# Fitting a nanobody to the loops and helix of a DUF1508 protein

A surface that mixes greasy rings with charged and polar groups sets a binder two tasks: it must cover the rings closely, and it must replace the water it strips from everything else. This site on a DUF1508 domain-containing protein from Sporomusaceae posed that problem across an aromatic-rich loop region and a neighboring helix.

Target sequence: MDYQYQETVDWGIIKREWIAKTQGYMIVIEKHEEDRFTVKISLENSELVYYSYLTAHGKLTWGSLDEAKQFAFQQIIKLKNDRTSCSS

Starting nanobody sequence: QVQLAETGGGLVQPGGARTLSCAASESKLSDYIVGWYRQAPGKPRELVAEINIFGTTYYGDSLKGRFTISRDNAANTVNLQMNNLAPEDTALYYCNALDPYDPRYPEYWGQGTQVTVSS

The two are predicted to dock like this:
Amino acid sequence: MDYQYQETVDWGIIKREWIAKTQGYMIVIEKHEEDRFTVKISLENSELVYYSYLTAHGKLTWGSLDEAKQFAFQQIIKLKNDRTSCSS
Amino acid sequence: QVQLAETGGGLVQPGGARTLSCAASESKLSDYIVGWYRQAPGKPRELVAEINIFGTTYYGDSLKGRFTISRDNAANTVNLQMNNLAPEDTALYYCNALDPYDPRYPEYWGQGTQVTVSS
């Protein structure tokens, strides 16, 4: 799964993201701090969001880019399996 | 459905240590983000420590260095080691589990275990 890194300026804040498209999904990983990453998963070419989240502490976060990538990969597998089960 | 049970509470002397344990009987805790929270009378519930599915830990701001969260996958528990306890640590301690893969992010809470630090 190949991620493309980008930086954008949003409201004067640098937004650091890794974006991948795979198996009909779009994955966006955002770095907030050195040890705080969030994951968003949506259908490719859609505004339908399957995963974007808050914990009781704000956002569901991961401690590294590698953790965030690993979580995203596993979540895609789960979403693909659920779609296959529901197609019948 | 996750059923959580906290153990290890009780009365402890100031400066003492205590380990709390959170166990699940019908679910593997290694699949969940697990946290310890506490609530003292008249105060809001606060995060003490959290451990994610990859083993990365997070601590409440005032608690670093005294408390350690860890997993014991063989025992299917998540433990909170508390050192150098003070009266301000007196609280009801709760275990919490969250399934990060369920888009509804269901959270499950234990009943809590009381820790009382007496002078």

All structures and outcomes here were computed, with no experiment to confirm them. Residues are numbered sequentially along each chain, rather than by an antibody scheme. A script made each design by swapping residues in the incumbent, the best binder so far, which was replaced only when a design ranked higher.

## The CDR2 and CDR3 footprint

The first design, T56I/Y58F, changed two hydrogen-bonding residues in the binder's CDR2 loop. T56 bonded to target E67, and Y58 to the backbone of target G63. Predicted binding was far weaker, and the model could not place the nanobody with confidence. Both swaps removed a hydroxyl, so losing either bond may have mattered.

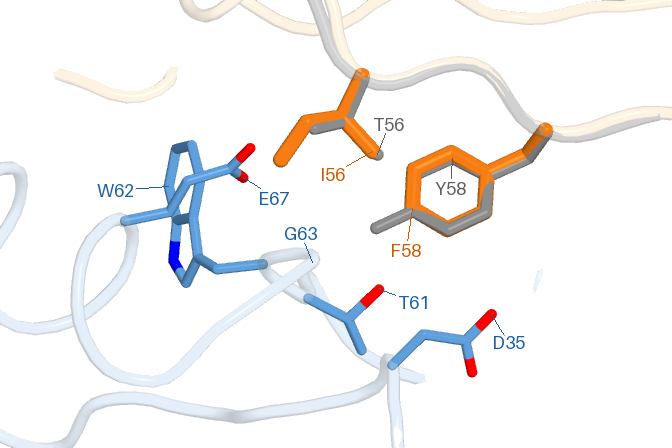
T56I/Y58F overlaid on the earlier pose near target W62, G63 and E67, with old side chains in gray, new ones in orange and target residues in blue. These views use one predicted model apiece and draw its polar contacts as dashes; some don't hold up in repeat predictions, and the text doesn't count them.

In CDR3, P100I/Y101E replaced a proline resting on target W62 and a tyrosine lying against the helix at F71, Q74, Q75 and K78, with a backbone hydrogen bond to Q75. The design ranked far lower. No reliable pose emerged. Loosening the loop or putting a charge beside target F71 could each have been costly.

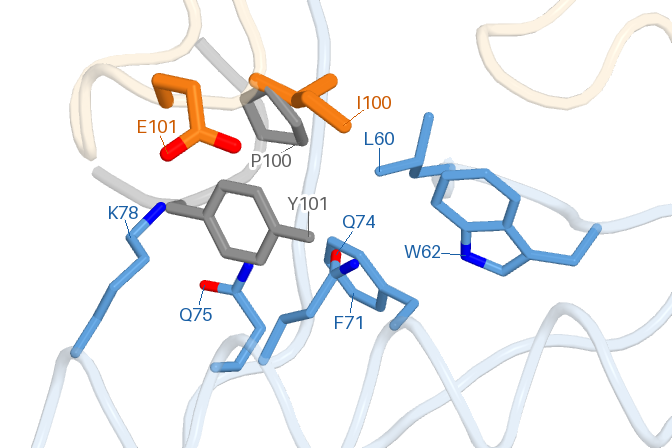
P100I/Y101E beside target W62, F71, Q74, Q75 and K78.

I53Y/Y58S altered the isoleucine that leaned on target W62 and the tyrosine bonded to target G63. This pair also fell far below the incumbent. Its placement was uncertain, but tyrosine may have been too bulky at 53, or serine too short at 58.

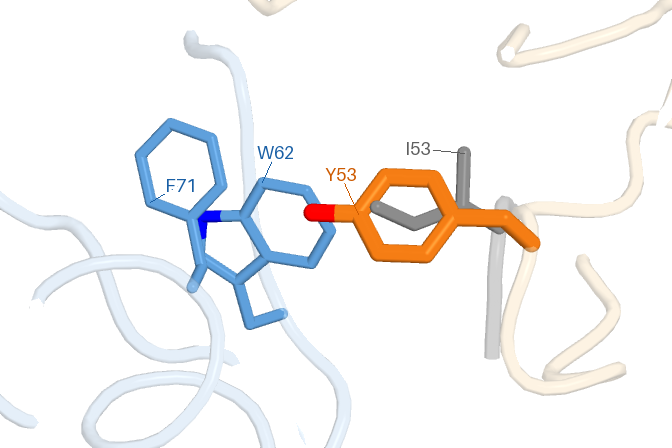
I53Y overlaid on the earlier pose, with target W62 and F71.

## Around target E67 and G63

T56R exchanged the threonine hydrogen-bonded to target E67 for arginine. It ranked higher and became the incumbent. R56 formed a salt bridge with E67 and lay against both that residue and G63, suggesting that a long, positive side chain suited this acidic spot. The pose also shifted: binder L98 and Y105 reached target T55, and binder E107 hydrogen-bonded to target H57, while Y105 left target Y51.

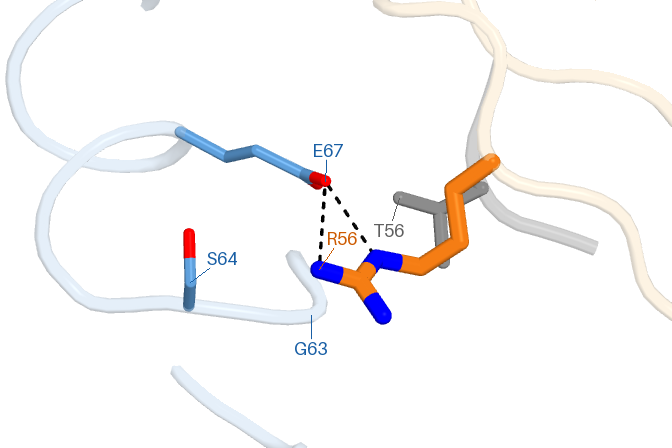
T56R with target G63, S64 and E67.

R56Y/E107V then replaced the binder's partners for target E67 and H57, a salt bridge and a hydrogen bond respectively. Predicted binding dropped steeply. The model found no convincing arrangement, plausibly because two polar anchors had gone at once.

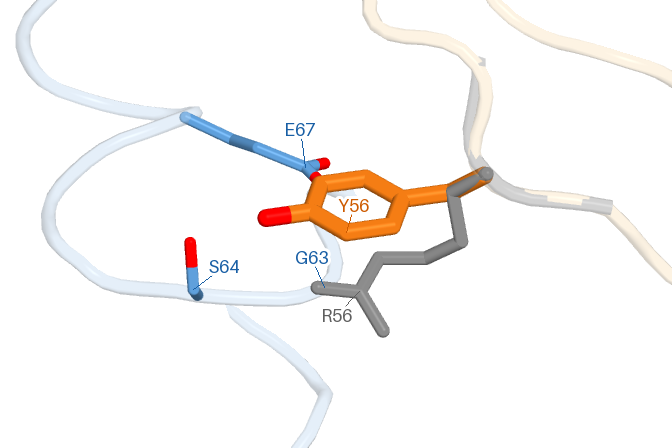
R56Y overlaid on the earlier pose near target G63, S64 and E67.

Y58D changed a tyrosine that by now only grazed target G63. The design ranked lower. Aspartate made no lasting contact, although binder Y105 picked up target L60. A negative charge near an acidic patch might have been unwelcome, but the contacts offered no clear explanation.

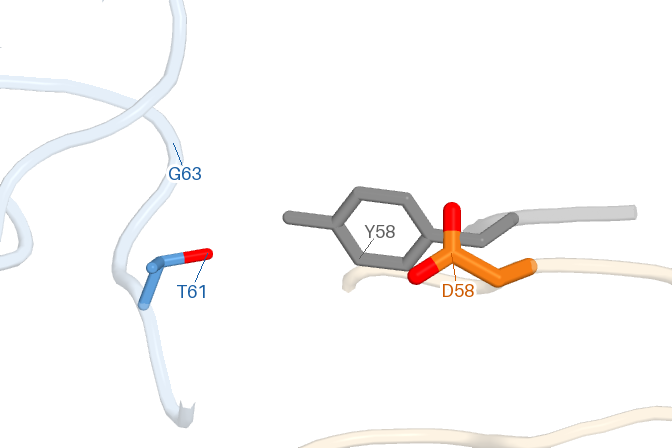
Y58D near target T61 and G63.

## The rings facing the helix

I33T/Y101W paired a swap in CDR1, where I33 brushed target L60 and W62, with one at the tyrosine covering target F71, Q74, Q75 and K78. Predicted binding was much weaker, with no trustworthy pose. Tryptophan may have crowded the helix, though threonine could equally have unsettled the binder's loops.

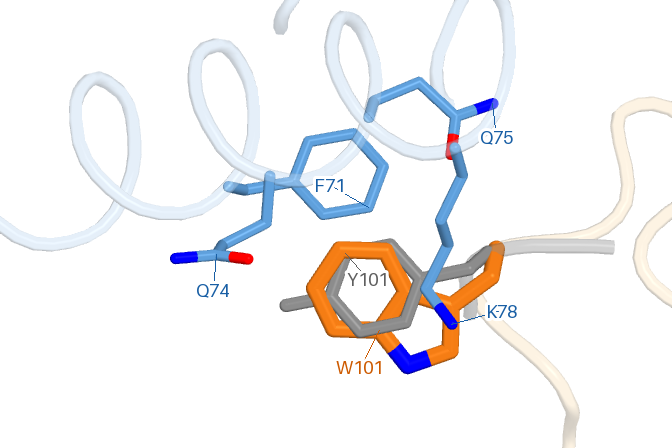
Y101W beside target F71, Q74, Q75 and K78.

Y101F/Y105E changed the same helix-facing tyrosine and a second one, which rested on target Y53 and T55. This design ranked higher, and both swaps were carried forward. F101 kept the helix contacts and made a backbone hydrogen bond to target Q75, so the hydroxyl appeared dispensable. E105 had no steady partner. The contacts did not readily explain the gain, and neither swap was tested alone.

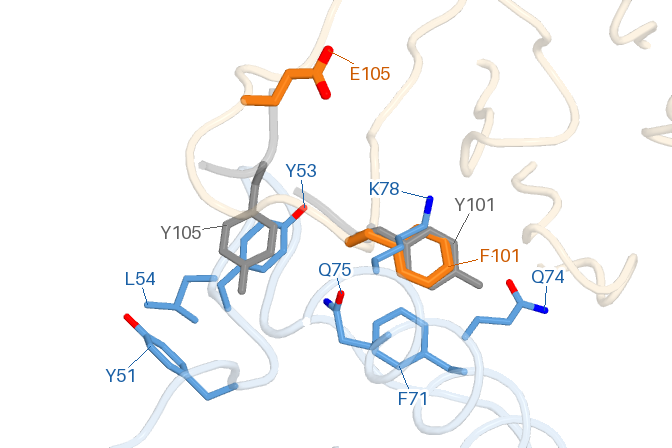
Y101F/Y105E with target Y51, Y53, F71, Q74, Q75 and K78.

F54Y/D99I involved a binder phenylalanine nestled among target W62, E67, Q70 and F71, and an aspartate with no regular target contact. The pair ranked far lower and could not be placed reliably. An added hydroxyl may have fitted poorly in that snug spot, or D99 may have been helping to shape CDR3.

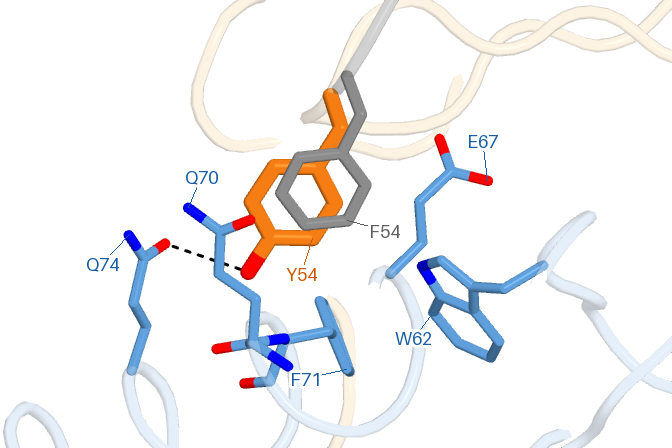
F54Y among target W62, E67, Q70, F71 and Q74.

## Binder position 58 and the target loops

Y58P put proline in place of the tyrosine that skimmed target W62 and G63. Predicted binding weakened sharply. P58 made no consistent contact, and since proline restricts the backbone and lacks an amide hydrogen, it may have distorted the strand flanking CDR2.

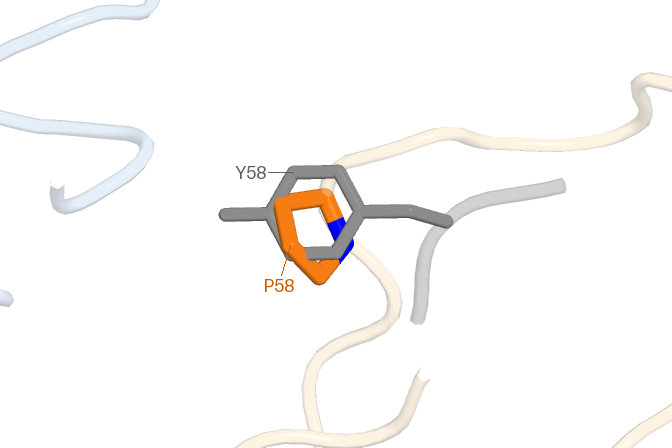
Y58P, with the old binder overlaid on the new pose and no target residue close enough to draw.

Y58N/P103G changed that lightly touching tyrosine along with a CDR3 proline that sat against target Y50. The result ranked far below the incumbent. N58 found no stable partner, G103 merely brushed target Y53, and binder N52 lost its packing on target W62. Glycine may have made CDR3 too flexible, though either swap could have contributed.

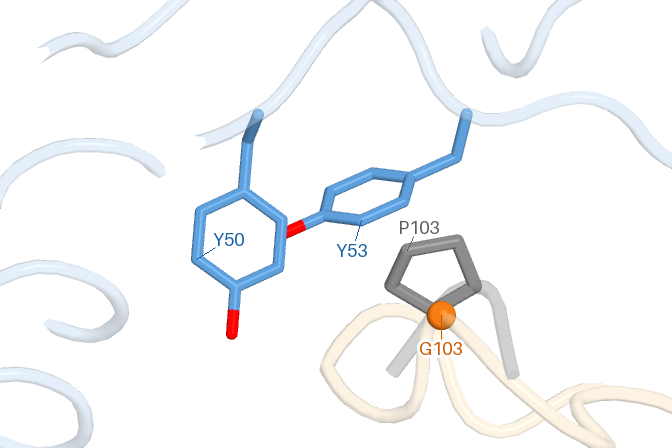
P103G near target Y50 and Y53.

With Y58R, the tyrosine at the edge of target W62 and G63 gave way to a positive charge. Predicted binding was weaker, and arginine never settled on the target. Since aspartate and proline had also lost ground, charge alone was an unlikely explanation. The tyrosine may have supported the binder's local structure in a way its sparse contacts did not reveal.

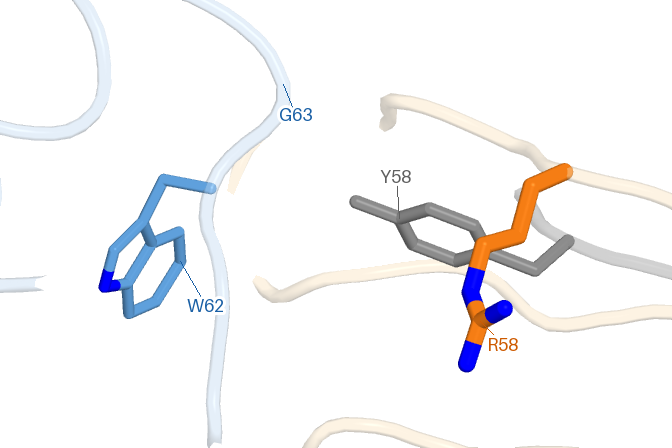
Y58R near target W62 and G63.

I33F/Y58L altered two peripheral binder residues, I33 near target L60 and W62, and Y58 near target W62 and G63. It ranked much lower. F33 did press against L60 and W62, while L58 had no persistent contact. The added packing may have been outweighed by crowding or by the loss of the tyrosine.

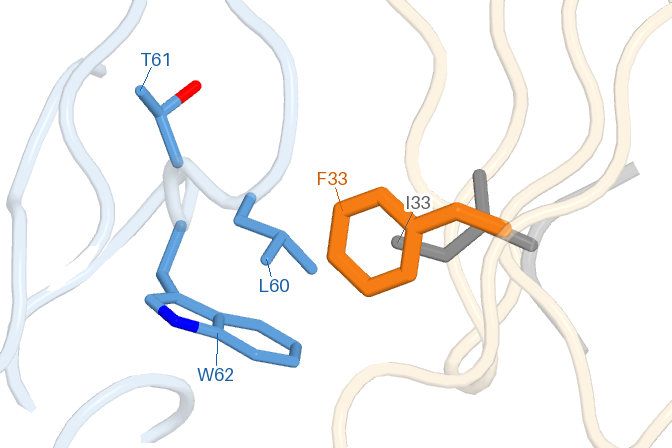
I33F against target L60, T61 and W62.

## Polar contacts and the CDR3 surface

R56T restored the original threonine in place of the arginine that lay along target G63 and paired with E67. The design ranked lower. T56 still hydrogen-bonded to E67, but the salt bridge and packing were gone, supporting the inference that arginine's charge and reach were useful here.

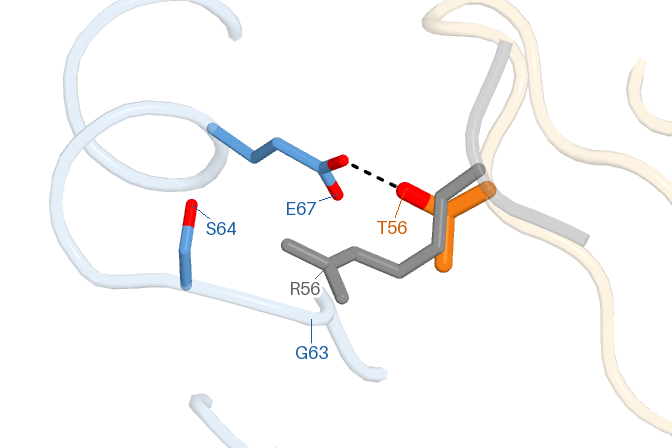
R56T with target G63, S64 and E67.

N52K/E107Q replaced an asparagine that touched target W62 and hydrogen-bonded to target E67, plus a glutamate in faint contact with target H57. Predicted binding was far weaker, and the pose was unresolved. Although lysine could in principle complement E67, it may have been too long for the space asparagine filled. The effect of E107Q could not be separated.

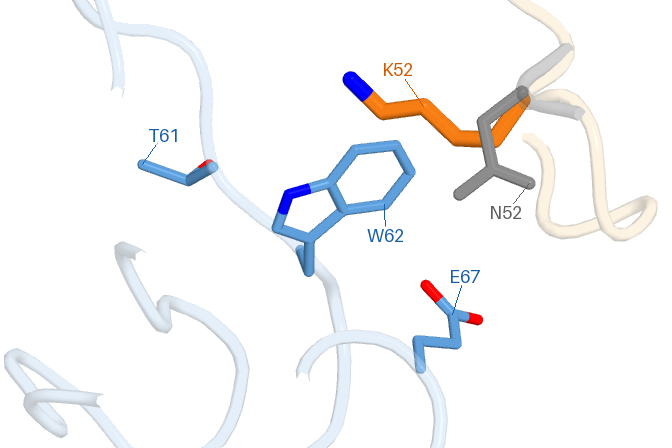
N52K overlaid on the earlier pose near target T61, W62 and E67.

F101H swapped the ring lying on target F71, Q74, Q75 and K78, whose backbone bonded to Q75. The ranking was essentially unchanged, so the incumbent stayed. Histidine kept those contacts and added hydrogen bonds to Q74 and Q75, while binder L98 gained target Y53. The new bonds perhaps only repaid the cost of taking a polar ring out of water.

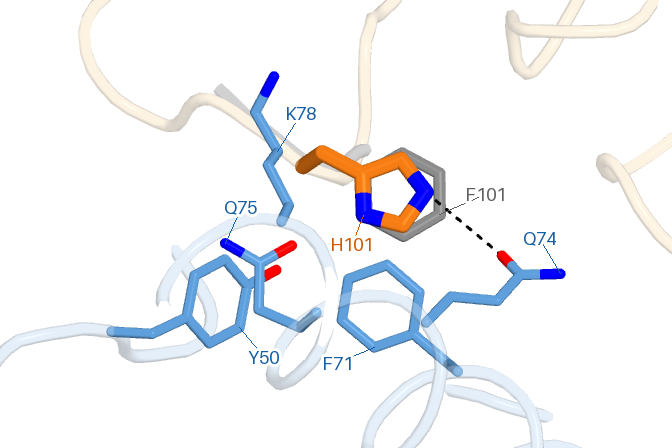
F101H beside target F71, Q74, Q75 and K78.

R56N/D99M changed the arginine salt-bridged to target E67 and the aspartate that had no steady partner on the target. This design ranked far lower, without a dependable pose. Losing the salt bridge probably hurt, and a structural role for D99 remained possible.

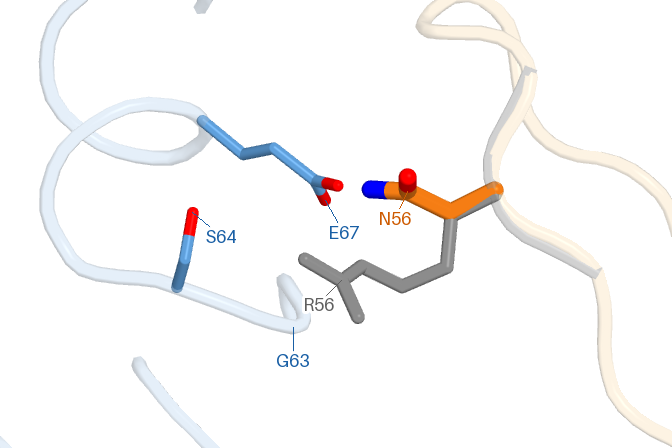
R56N overlaid on the earlier pose near target G63, S64 and E67.

F101S/E105F replaced the phenylalanine spanning target F71, Q74, Q75 and K78, and a glutamate that made no sustained contact. Predicted binding was stronger, and the design became the incumbent. The pose shifted, with F105 nestling against target Y51, S52, Y53, L54, T55 and L60. S101 retained the backbone bond to Q75 and contact with K78, and binder P100 gained a backbone hydrogen bond to target Y51. A ring plausibly suited this largely hydrophobic loop patch, but serine may have allowed the shift, so the credit belonged to the pair.

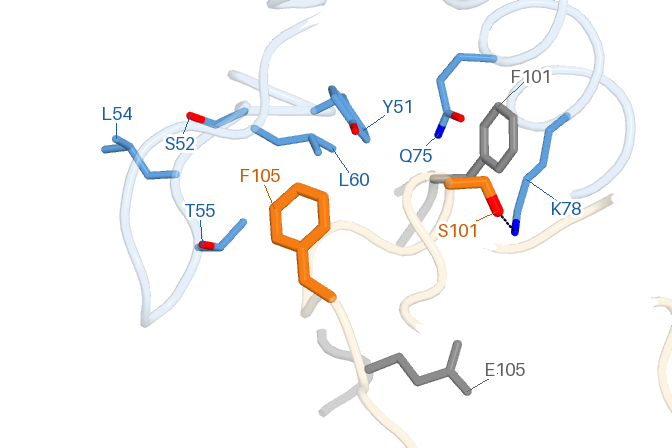
F101S/E105F with target Y51, S52, L54, T55, L60, Q75 and K78.

## What the site asks of a binder

The best design overall carried T56R/Y101S/Y105F relative to the start. It ranked far higher than the starting nanobody, with a confidently predicted interface.

Final nanobody sequence: QVQLAETGGGLVQPGGARTLSCAASESKLSDYIVGWYRQAPGKPRELVAEINIFGRTYYGDSLKGRFTISRDNAANTVNLQMNNLAPEDTALYYCNALDPSDPRFPEYWGQGTQVTVSS

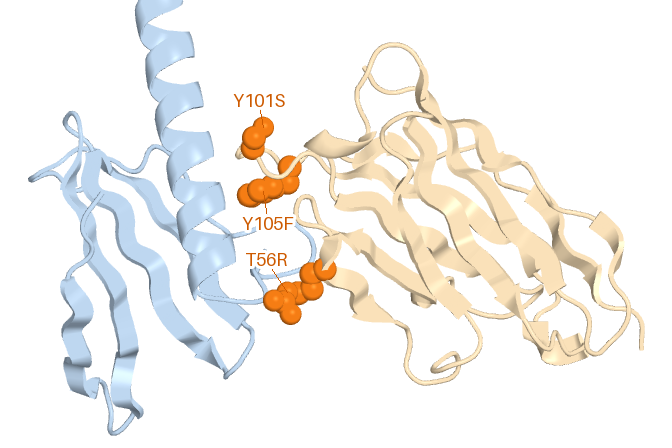
The final complex, with the target in pale blue, the binder in pale orange and side chains that differ from the start as orange spheres.

The predictions favor hydrophobic cover for target W62 and F71, supplied by binder I53, F54 and P100. Beside it, target E67 is best served by a compact hydrogen-bonding residue at binder position 52 and a long, positive one at 56. Arginine there has the clearest support, having been tested alone in both directions.

In CDR3, they favor phenylalanine at 105 against the target loop from Y51 to L60, together with serine at 101, where the backbone bonds to target Q75 without needing a ring. Binder E107 supplies a hydrogen bond to target H57.

The predictions argue against replacing binder Y58, however slight its contacts look. More tentatively, because the evidence came from paired swaps, they discourage larger side chains at 33, 52, 53 and 54, tryptophan or glutamate at 101, hydrophobic replacements for D99, and removing the prolines at 100 and 103.